# Antibody replacements against a glutaredoxin-like protein

The target is a glutaredoxin-like protein from an unclassified Coemansia.

Target (residues unprefixed): MVAKRGAQRLMLTMFTHNRCQLCVHAKEALEHVRQQIPFDIKEVDIRKPGNEAWFEEYKHDVPVIHVNDEFLLWHRVDVAETVAKLQKIQESGSGQQSSAGPGDTRE

Starting antibody Fv (heavy chain H:, light chain L:, each numbered sequentially): VH: QVQLQQSGAELVKPGASVKISCKASGVSITNYAMNWVKQRPGKGLEWIGQIRPKFDLENYNGKFKGKATLTADKSSSTAYMQLSSLSSEDSAVYFCARERPPTRRGYKYYWGQGTSVTVSS VL: DIQMTQTTSSLSASLGDRVTISCRASQDIRVHVNWYQQKPDGTVKLLIYYSDDLYSGVPSRFSGSGSGTDYSLTISNLEQEDIATYFCQQRFDFPFTFGGGTKLEIK

Predicted starting complex, target first:
Amino acid sequence: MVAKRGAQRLMLTMFTHNRCQLCVHAKEALEHVRQQIPFDIKEVDIRKPGNEAWFEEYKHDVPVIHVNDEFLLWHRVDVAETVAKLQKIQESGSGQQSSAGPGDTRE
Amino acid sequence: QVQLQQSGAELVKPGASVKISCKASGVSITNYAMNWVKQRPGKGLEWIGQIRPKFDLENYNGKFKGKATLTADKSSSTAYMQLSSLSSEDSAVYFCARERPPTRRGYKYYWGQGTSVTVSS
Amino acid sequence: DIQMTQTTSSLSASLGDRVTISCRASQDIRVHVNWYQQKPDGTVKLLIYYSDDLYSGVPSRFSGSGSGTDYSLTISNLEQEDIATYFCQQRFDFPFTFGGGTKLEIK
């Protein structure tokens, strides 16, 4: 287990595509969230070649946001609620755990 | 063969609290959302909220903030809902439901049998 | 909150009939609708998710349709075991609200 100092940053992944109006609104809201709690973010375009599994998983659901490879929320980003969720994840030590990720977990 | 077993019926006095359990037999709750739903006699269903045990993340219907508190014990695969400051309006059947979110393929959604709570003055 | 409306609170039909139960959302929910069956003994089961996807083990006489704000559940070739109350639920945004239910009785 890698127990990083309390400075370990939150890593968000936003699943999106180029014709998603809610995705535009979510990006804007996430910039406001970032003003209150620092995080890194990467975007995954589910329609790009190579992302077919993500397309099948999330084609009805974009925008989908993961934190540290775990599902956080979808569709709409409420700024205050998202800040509170990220703070709780950071305080609970969820960002300190080595994660198999939601994509690795199967039933 | 997945079963959600909820705790038995409760008869309680106004002002008291009650804690309802929901145990998953044969499977973990860690990577699932545990939903809670209220149904008053002759009424429809109301979503109370959900807990994601892996991160101890809760989402509440605003109508139930301060009324319901959701917790989970991953080691026993049991979710809990505590209802506080009970009144006659809290008399209802309460369901838990285990859900694998957010996925289209392999969607899993199972309901418990319900727990009756009766608040009598 | 997104409101879900089932305007028909009860209906009667004959064995072998085809019935359609409607559900309307107060805003676009992009097919994020579940349909549930509650039997008279109180047990609840999922029938349909994502508006038209049949849950595992549910008979094919059940089907769902709709998009945007308007959704429906159709039961073809009605059987005695279909006596139940049927609820829609949107899962687009928290809180995940239910419709008021439609009680189906068989003459």
């Amino acid at each position: 287990m890698v127990a990083k100092r309390g400075a370990q940053r939150l890593m968000l992944t936003m699943f999106t595509h180029n014709r998603c109006q809610l995705c535009v609104h979510a990006k804007e809201a996430l910039e406001h969230v970032r003003q209150q709690i620092p995080f890194d973010i990467k975007e995954v375009d589910i329609r790009k070649p190579g992302n077919e599994a993500w397309f099948e998983e999330y084609k009805h659901d974009v925008p989908v946001i993961h934190v540290n490879d775990e599902f956080l929320l979808w569709h709409r980003v409420d700024v205050a609620e998202t800040v509170a969720k990220l703070q709780k994840i950071q305080e609970s030590g969820s960002g300190q755990q080595s994660s198999a990720g939601p994509g690795d977990t199967r039933e | 063969q997945v079963q959600l077993q909820q705790s038995g019926a409760e008869l309680v006095k106004p002002g008291a609290s009650v804690k309802i359990s929901c145990k998953a037999s044969g499977v973990s709750i860690t990577n699932y959302a545990m939903n809670w739903v209220k149904q008053r006699p002759g009424k429809g269903l109301e979503w109370i909220g959900q807990i994601r045990p892996k991160f101890d993340l809760e989402n509440y219907n605003g109508k139930f903030k301060g009324k319901a508190t959701l917790t989970a014990d991953k080691s026993s695969s049991t979710a809990y809902m505590q209802l506080s400051s009970l009144s006659s309006e809290d008399s209802a059947v309460y369901f838990c439901a285990r859900e694998r979110p957010p996925t289209r393929r392999g969607y899993k959604y199972y309901w418990g049998q319900g727990t009756s709570v009766t608040v009598s003055s | 909150d997104i409101q879900m409306t089932q305007t028909t609170s009860s209906l009667s039909a004959s064995l072998g009939d085809r019935v359609t139960i409607s559900c309307r959302a107060s805003q676009d929910i992009r097919v994020h609708v579940n349909w549930y069956q509650q039997k008279p003994d109180g047990t609840v089961k999922l029938l349909i998710y994502y508006s038209d996807d049949l849950y595992s083990g549910v008979p094919s006489r059940f089907s769902g349709s709709g998009s945007g704000t308007d959704y429906s559940l159709t039961i073809s070739n009605l059987e005695q075991e279909d006596i139940a109350t049927y609820f829609c639920q949107q899962r687009f945004d928290f809180p995940f609200t239910f419709g008021g239910g439609t009680k189906l009785e068989i003459k």

All structures here are modelled, and all effects on binding are computed from them rather than measured.

## Leucine in place of L:Arg30, valine in place of L:Arg91, threonine in place of L:Phe92

L:Arg30 hydrogen-bonds to the Val62 backbone, L:Arg91 grazes Trp74 and His75, and L:Phe92 rests against Leu22 and His75. What does replacing all three do?

Result: Predicted affinity is far lower, so the starting design remains the parent sequence. The mutant cannot be placed reliably on the target, leaving the cause unclear.

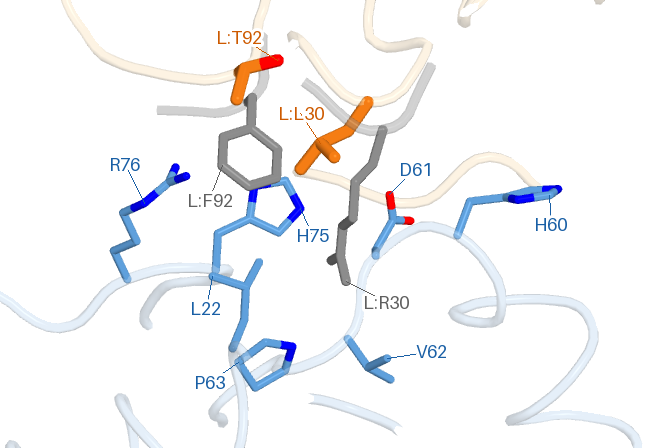
Leucine at L:30 and threonine at L:92 near Leu22, Val62 and His75, with old side chains gray, new ones orange and target residues blue. Here and below, any dashes link polar atoms that lie close in one sampled model; the discussion ignores those that don't recur across predictions.

## Arginine in place of H:Pro102, phenylalanine in place of L:Arg30

H:Pro102 in CDR-H3 lies against Phe71 and Trp74, while L:Arg30 in CDR-L1 bonds to Val62. How does this pair fare?

Result: It ranks far lower, with no dependable binding geometry. A charged side chain may suit the aromatic patch poorly, though neither replacement is tested alone.

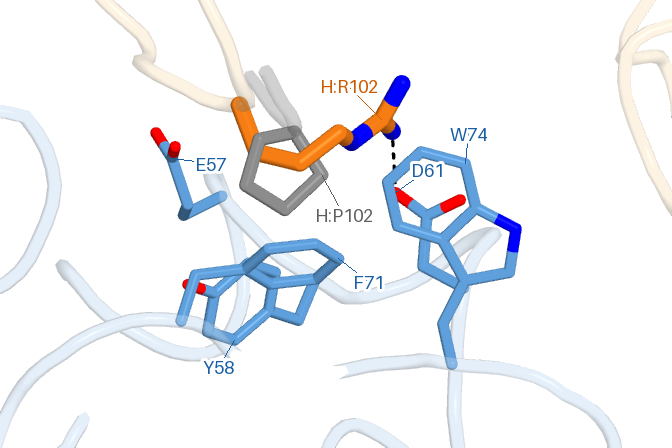
Arginine at H:102 near Tyr58, Phe71 and Trp74.

## Asparagine in place of H:Lys108, aspartate in place of L:Gln27

H:Lys108 touches the target's terminal Glu107, and L:Gln27 brushes Arg76. Does changing them matter?

Result: The pair is predicted to be neutral and is not kept. Neither new residue holds a contact, and H:Tyr32 and H:Arg98 also release Glu107, suggesting that these contacts contribute little here.

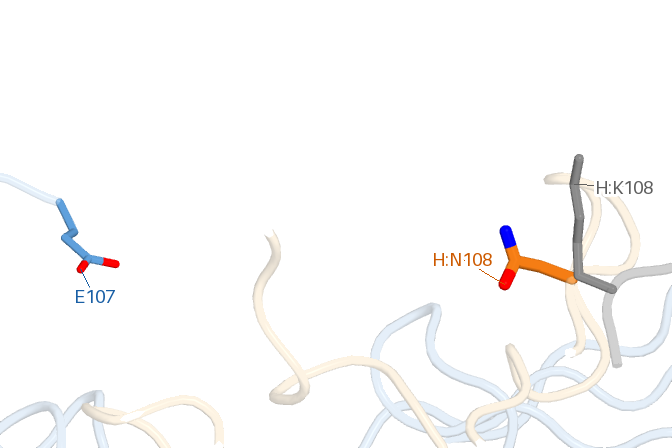
Asparagine at H:108, shown with Glu107.

## Aspartate in place of H:Glu58, glycine in place of H:Arg104, tyrosine in place of L:Arg30

H:Glu58 forms a salt bridge with Lys88, H:Arg104 skims Glu57, and L:Arg30 bonds to Val62. What follows when they change together?

Result: Predicted affinity is about the same, and the parent sequence stays. The shorter aspartate hardly reaches Lys88, the glycine backbone hydrogen-bonds to Glu57, and tyrosine leans on Leu22. Gains and losses may cancel.

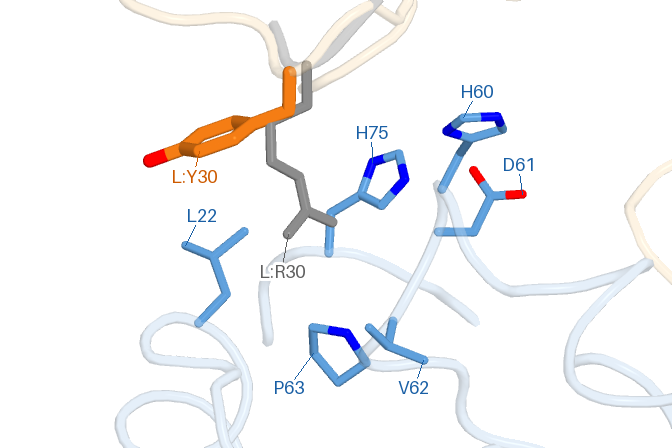
Tyrosine at L:30 near Leu22 and Val62.

## Asparagine in place of L:His32, glutamate in place of L:Tyr55

L:His32 in CDR-L1 touches Trp74 and hydrogen-bonds to Asp61, His75 and the His60 backbone. L:Tyr55 in CDR-L2 has no lasting contact. How does this mutant compare?

Result: It ranks higher and becomes the parent sequence. Asparagine only brushes His60, Asp61 and His75, and glutamate makes no steady contact. Elsewhere, H:Asp56 gains a salt bridge with Lys88 while H:Tyr32 leaves Glu107. The bridge may help, but the local contacts do not explain the gain.

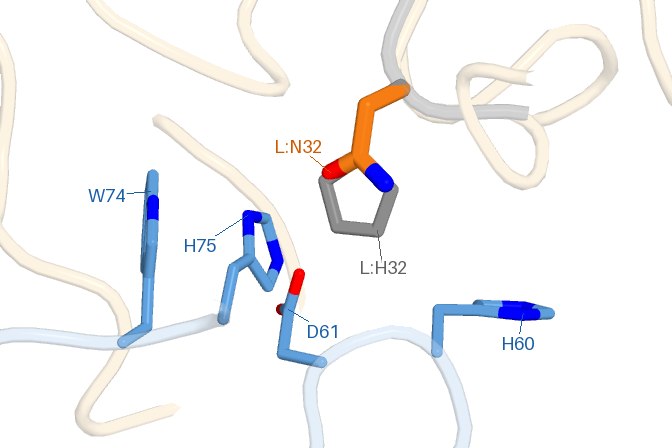
Asparagine at L:32 near His60, Asp61 and His75.

## Glycine in place of H:Arg52, leucine in place of H:Asp56

In CDR-H2, H:Arg52 hydrogen-bonds to the backbone of Phe71 and Leu72, and H:Asp56 pairs with Lys88. What happens without these two charges?

Result: The replacements are predicted to destabilize the complex severely, and no trustworthy pose emerges. Glycine cannot reach the target strand as arginine does, and leucine cannot form a salt bridge; either loss could matter.

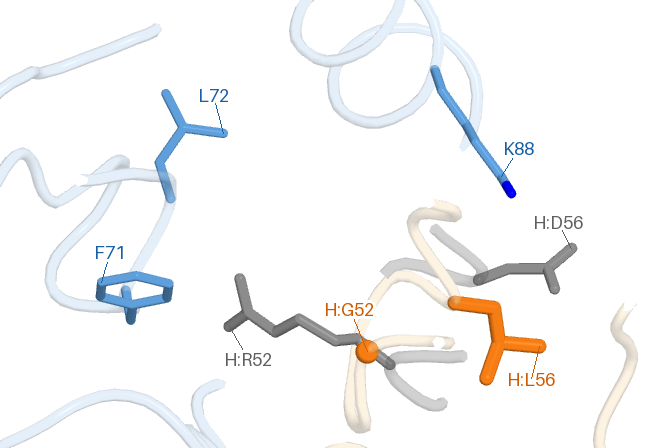
Glycine at H:52 and leucine at H:56 near Phe71, Leu72 and Lys88.

## Glutamine in place of H:Asn59, arginine in place of L:Asn32

H:Asn59 lightly touches Lys85, and L:Asn32 skims His60, Asp61 and His75. What do longer side chains do here?

Result: They are predicted to weaken binding greatly, and the new contacts are uncertain. Arginine may be too bulky for this site despite the nearby negative Asp61, but glutamine could also contribute.

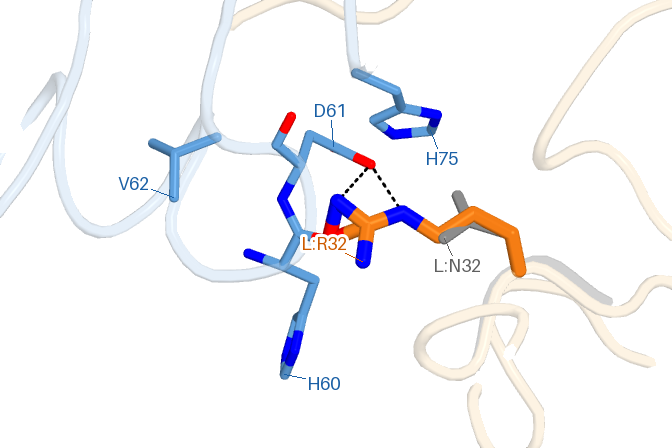
Arginine at L:32 near His60, Asp61 and His75.

## Tyrosine in place of H:Arg104, leucine in place of L:Phe92

H:Arg104 now lies against Glu57 and bonds to it through backbone, while L:Phe92 in CDR-L3 covers Leu22 and His75. Where does this mutant rank?

Result: It ranks far lower, without a reliable pose. Leucine is hydrophobic but lacks phenylalanine's flat ring, a possible cause that cannot be separated from the heavy-chain replacement.

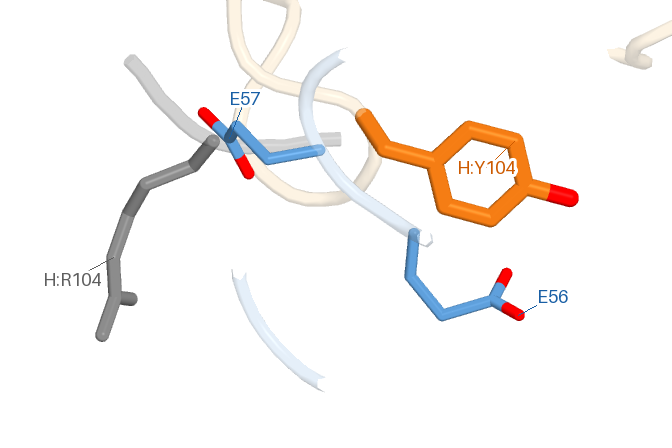
Tyrosine at H:104, overlaid on the parent's pose, near Glu56 and Glu57.

## Histidine in place of L:Arg30, arginine in place of L:Tyr50

L:Arg30 contacts Leu22 and Val62. L:Tyr50 in CDR-L2 sits against His60 and Asp61, hydrogen-bonding to the latter. What is the effect of replacing both?

Result: Predicted affinity is much lower, and the binding geometry is unresolved. Arginine could in principle pair with Asp61, but may not reproduce the fit of tyrosine's ring and hydroxyl.

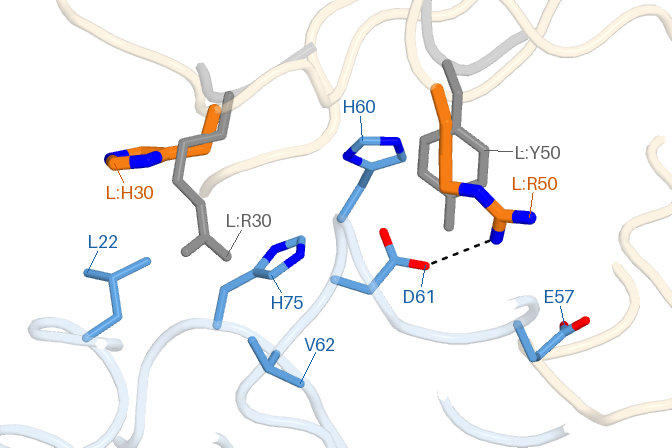
Histidine at L:30 and arginine at L:50 near Leu22, His60, Asp61 and Val62.

## Tyrosine in place of H:Phe55, threonine in place of L:Phe92

H:Phe55 nestles against Val67, Glu70 and Ile89, and L:Phe92 against Leu22 and His75. How do hydroxyl-bearing side chains fare?

Result: The pair is predicted to be strongly deleterious, with no dependable pose. Added polarity may suit these partly hydrophobic sites poorly.

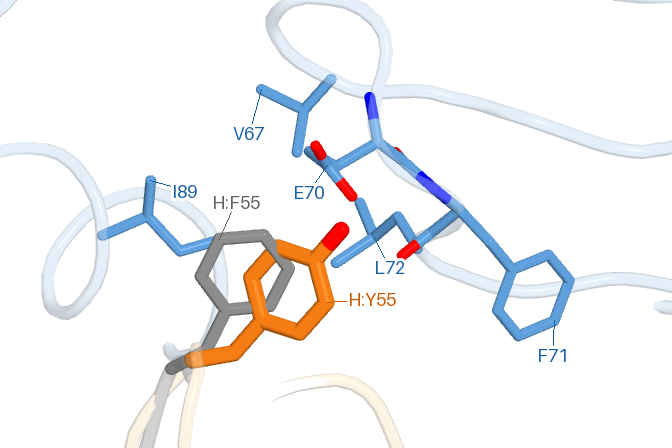
Tyrosine at H:55, overlaid on the parent's pose, near Val67, Glu70 and Ile89.

## Threonine in place of H:Ser28, leucine in place of H:Lys108

Neither H:Ser28 in CDR-H1 nor H:Lys108 in CDR-H3 steadily contacts the target in the parent sequence. What does changing them do?

Result: Predicted affinity is far higher, and both replacements are carried forward. Neither new residue holds a contact, but the pose shifts. H:Phe55 gains Ser92 and Ser94, H:Val2 meets Glu107, and H:Arg52 loses its hydrogen bonds to the target backbone. The effect is probably indirect, perhaps through loop shape, and cannot be assigned to either replacement.

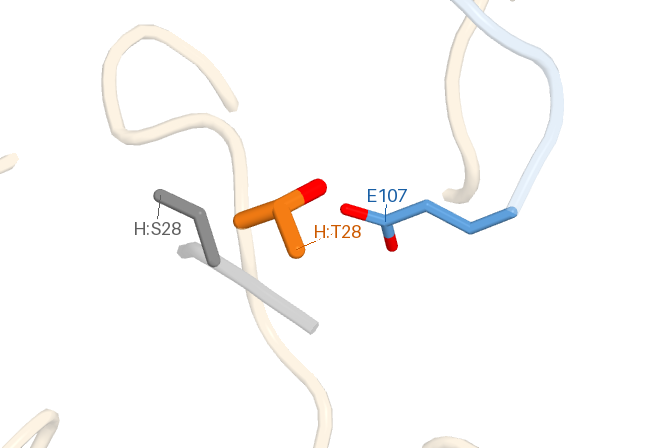
Threonine at H:28, shown with Glu107.

## Tyrosine in place of H:Val27, tryptophan in place of H:Arg104

H:Val27 just reaches Glu107, and H:Arg104 now only grazes Glu57. What do large aromatic rings bring?

Result: The mutant ranks lower. Tryptophan hydrogen-bonds to the Glu57 backbone, tyrosine finds no steady partner, and H:Pro101 loses Glu107. The added bulk may disturb the loops, though the contacts give no clear explanation.

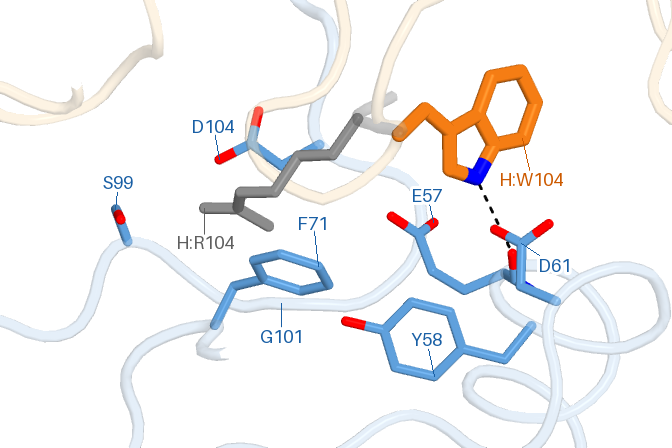
Tryptophan at H:104 near Glu57 and Tyr58.

## Phenylalanine in place of H:Tyr110, methionine in place of L:Tyr50, isoleucine in place of L:Phe92

H:Tyr110 brushes Glu107, L:Tyr50 touches His60 and bonds to Asp61, and L:Phe92 covers Leu22 and His75. How do these nonpolar replacements compare?

Result: They are predicted to weaken binding sharply. The new phenylalanine has no steady contact, and methionine keeps His60 but loses the Asp61 bond. Isoleucine retains a backbone hydrogen bond to His75 without the ring's packing. The light-chain losses plausibly contribute.

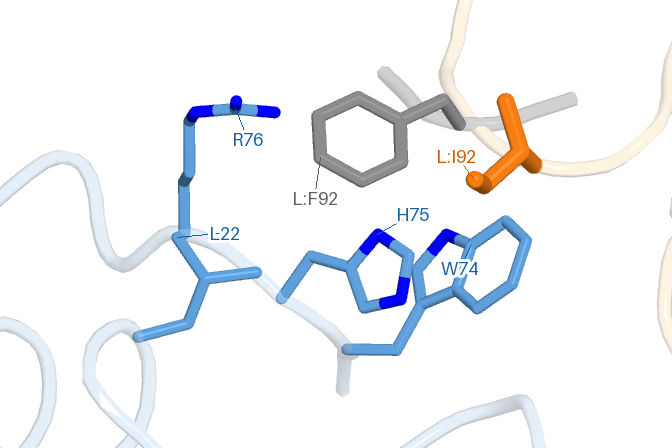
Isoleucine at L:92 near Leu22 and His75.

## Leucine in place of H:Asp56, asparagine in place of L:Phe92, histidine in place of L:Phe96

The H:Asp56 backbone bonds to Lys88, L:Phe92 meets Leu22 and His75, and L:Phe96 rests on Trp74. What comes of this combination?

Result: It is predicted to destabilize the complex. The backbone bonds to Lys88 and His75 survive, but asparagine loses the packing at L:92 and histidine scarcely touches Trp74. Reduced aromatic contact is a likely cause.

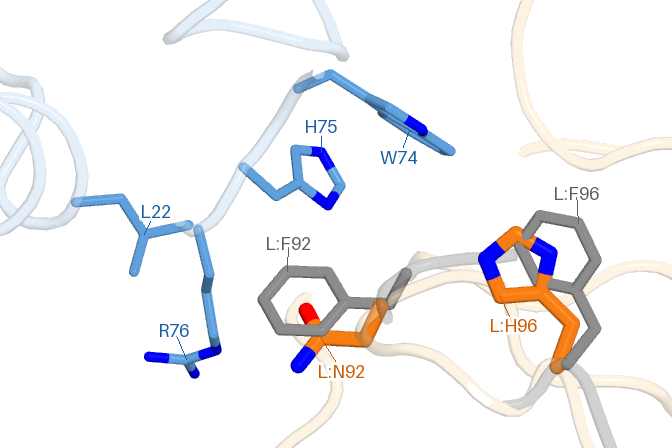
Asparagine at L:92 and histidine at L:96 near Leu22, Trp74 and His75.

## Valine in place of H:Pro101, serine in place of H:Thr103, leucine in place of H:Arg105

In CDR-H3, H:Pro101 touches Glu107, H:Thr103 skims Glu57, and H:Arg105 lies across Phe71 and Trp74. How does the altered loop fare?

Result: The replacements are predicted to be beneficial and are kept. Valine grazes Thr105 and Arg106, serine hydrogen-bonds to Glu57 and fits against Tyr58 and Phe71, and leucine retains Phe71 and Trp74. H:Arg52 regains its bonds to the target strand, and L:Asn32 bonds to the His60 backbone. A smaller polar residue and an uncharged hydrophobe may seat the loop better, though their effects are not separated.

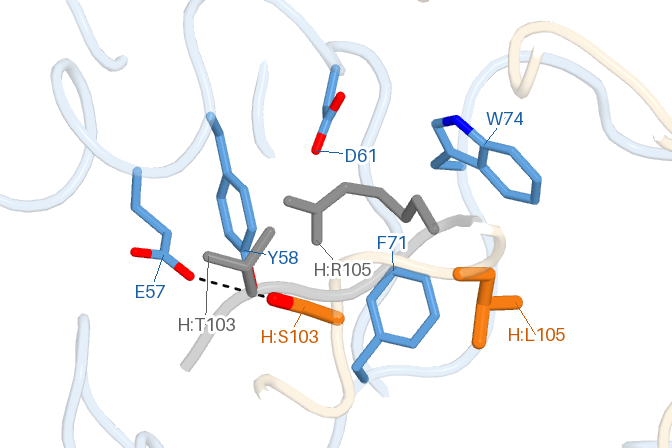
Serine at H:103 and leucine at H:105 near Glu57, Tyr58, Phe71 and Trp74.

## What does this target want from a binder?

The last mutant is the best overall and ranks far higher than the start. It carries H:Thr28, H:Val101, H:Ser103, H:Leu105, H:Leu108, L:Asn32 and L:Glu55, and its interface is predicted with confidence.

Final sequence: VH: QVQLQQSGAELVKPGASVKISCKASGVTITNYAMNWVKQRPGKGLEWIGQIRPKFDLENYNGKFKGKATLTADKSSSTAYMQLSSLSSEDSAVYFCARERVPSRLGYLYYWGQGTSVTVSS VL: DIQMTQTTSSLSASLGDRVTISCRASQDIRVNVNWYQQKPDGTVKLLIYYSDDLESGVPSRFSGSGSGTDYSLTISNLEQEDIATYFCQQRFDFPFTFGGGTKLEIK

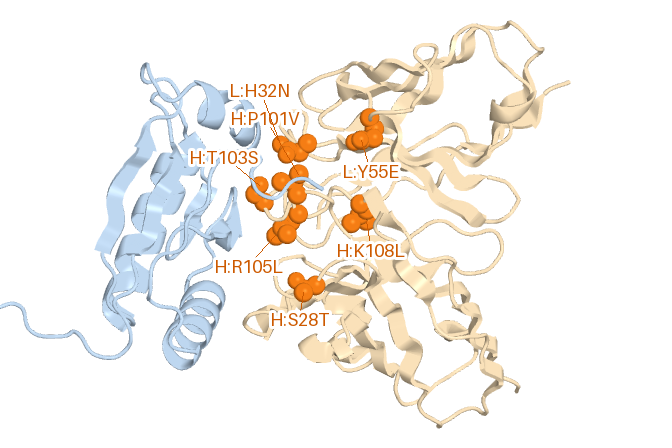
The final complex, with the target pale blue, the binder pale orange and changed side chains as orange spheres.

The predictions favor hydrophobic cover for the target's exposed rings: H:Leu105 on Phe71 and Trp74, L:Phe94 and L:Phe96 on Trp74, and L:Phe92 on His75 and neighboring Leu22. H:Phe55 adds packing at Ile89.

Around these, they favor matched polar partners: L:Tyr50 and L:Arg91 for Asp61, a small hydroxyl at H:103 for Glu57, and H:Arg52 for the Phe71 and Leu72 backbone. Salt bridges also join H:Lys54 to Glu70 and L:Asp93 to Arg76, though neither position is varied. Positions without direct contact, such as H:28 and H:108, deserve attention too.

The predictions argue against arginine at H:102 or L:32, large aromatics at H:104, and losing the ring at L:50 or, most consistently, L:92. Every mutant with one of these changes ranks lower, but each also carries other replacements, so the individual preferences remain inferences.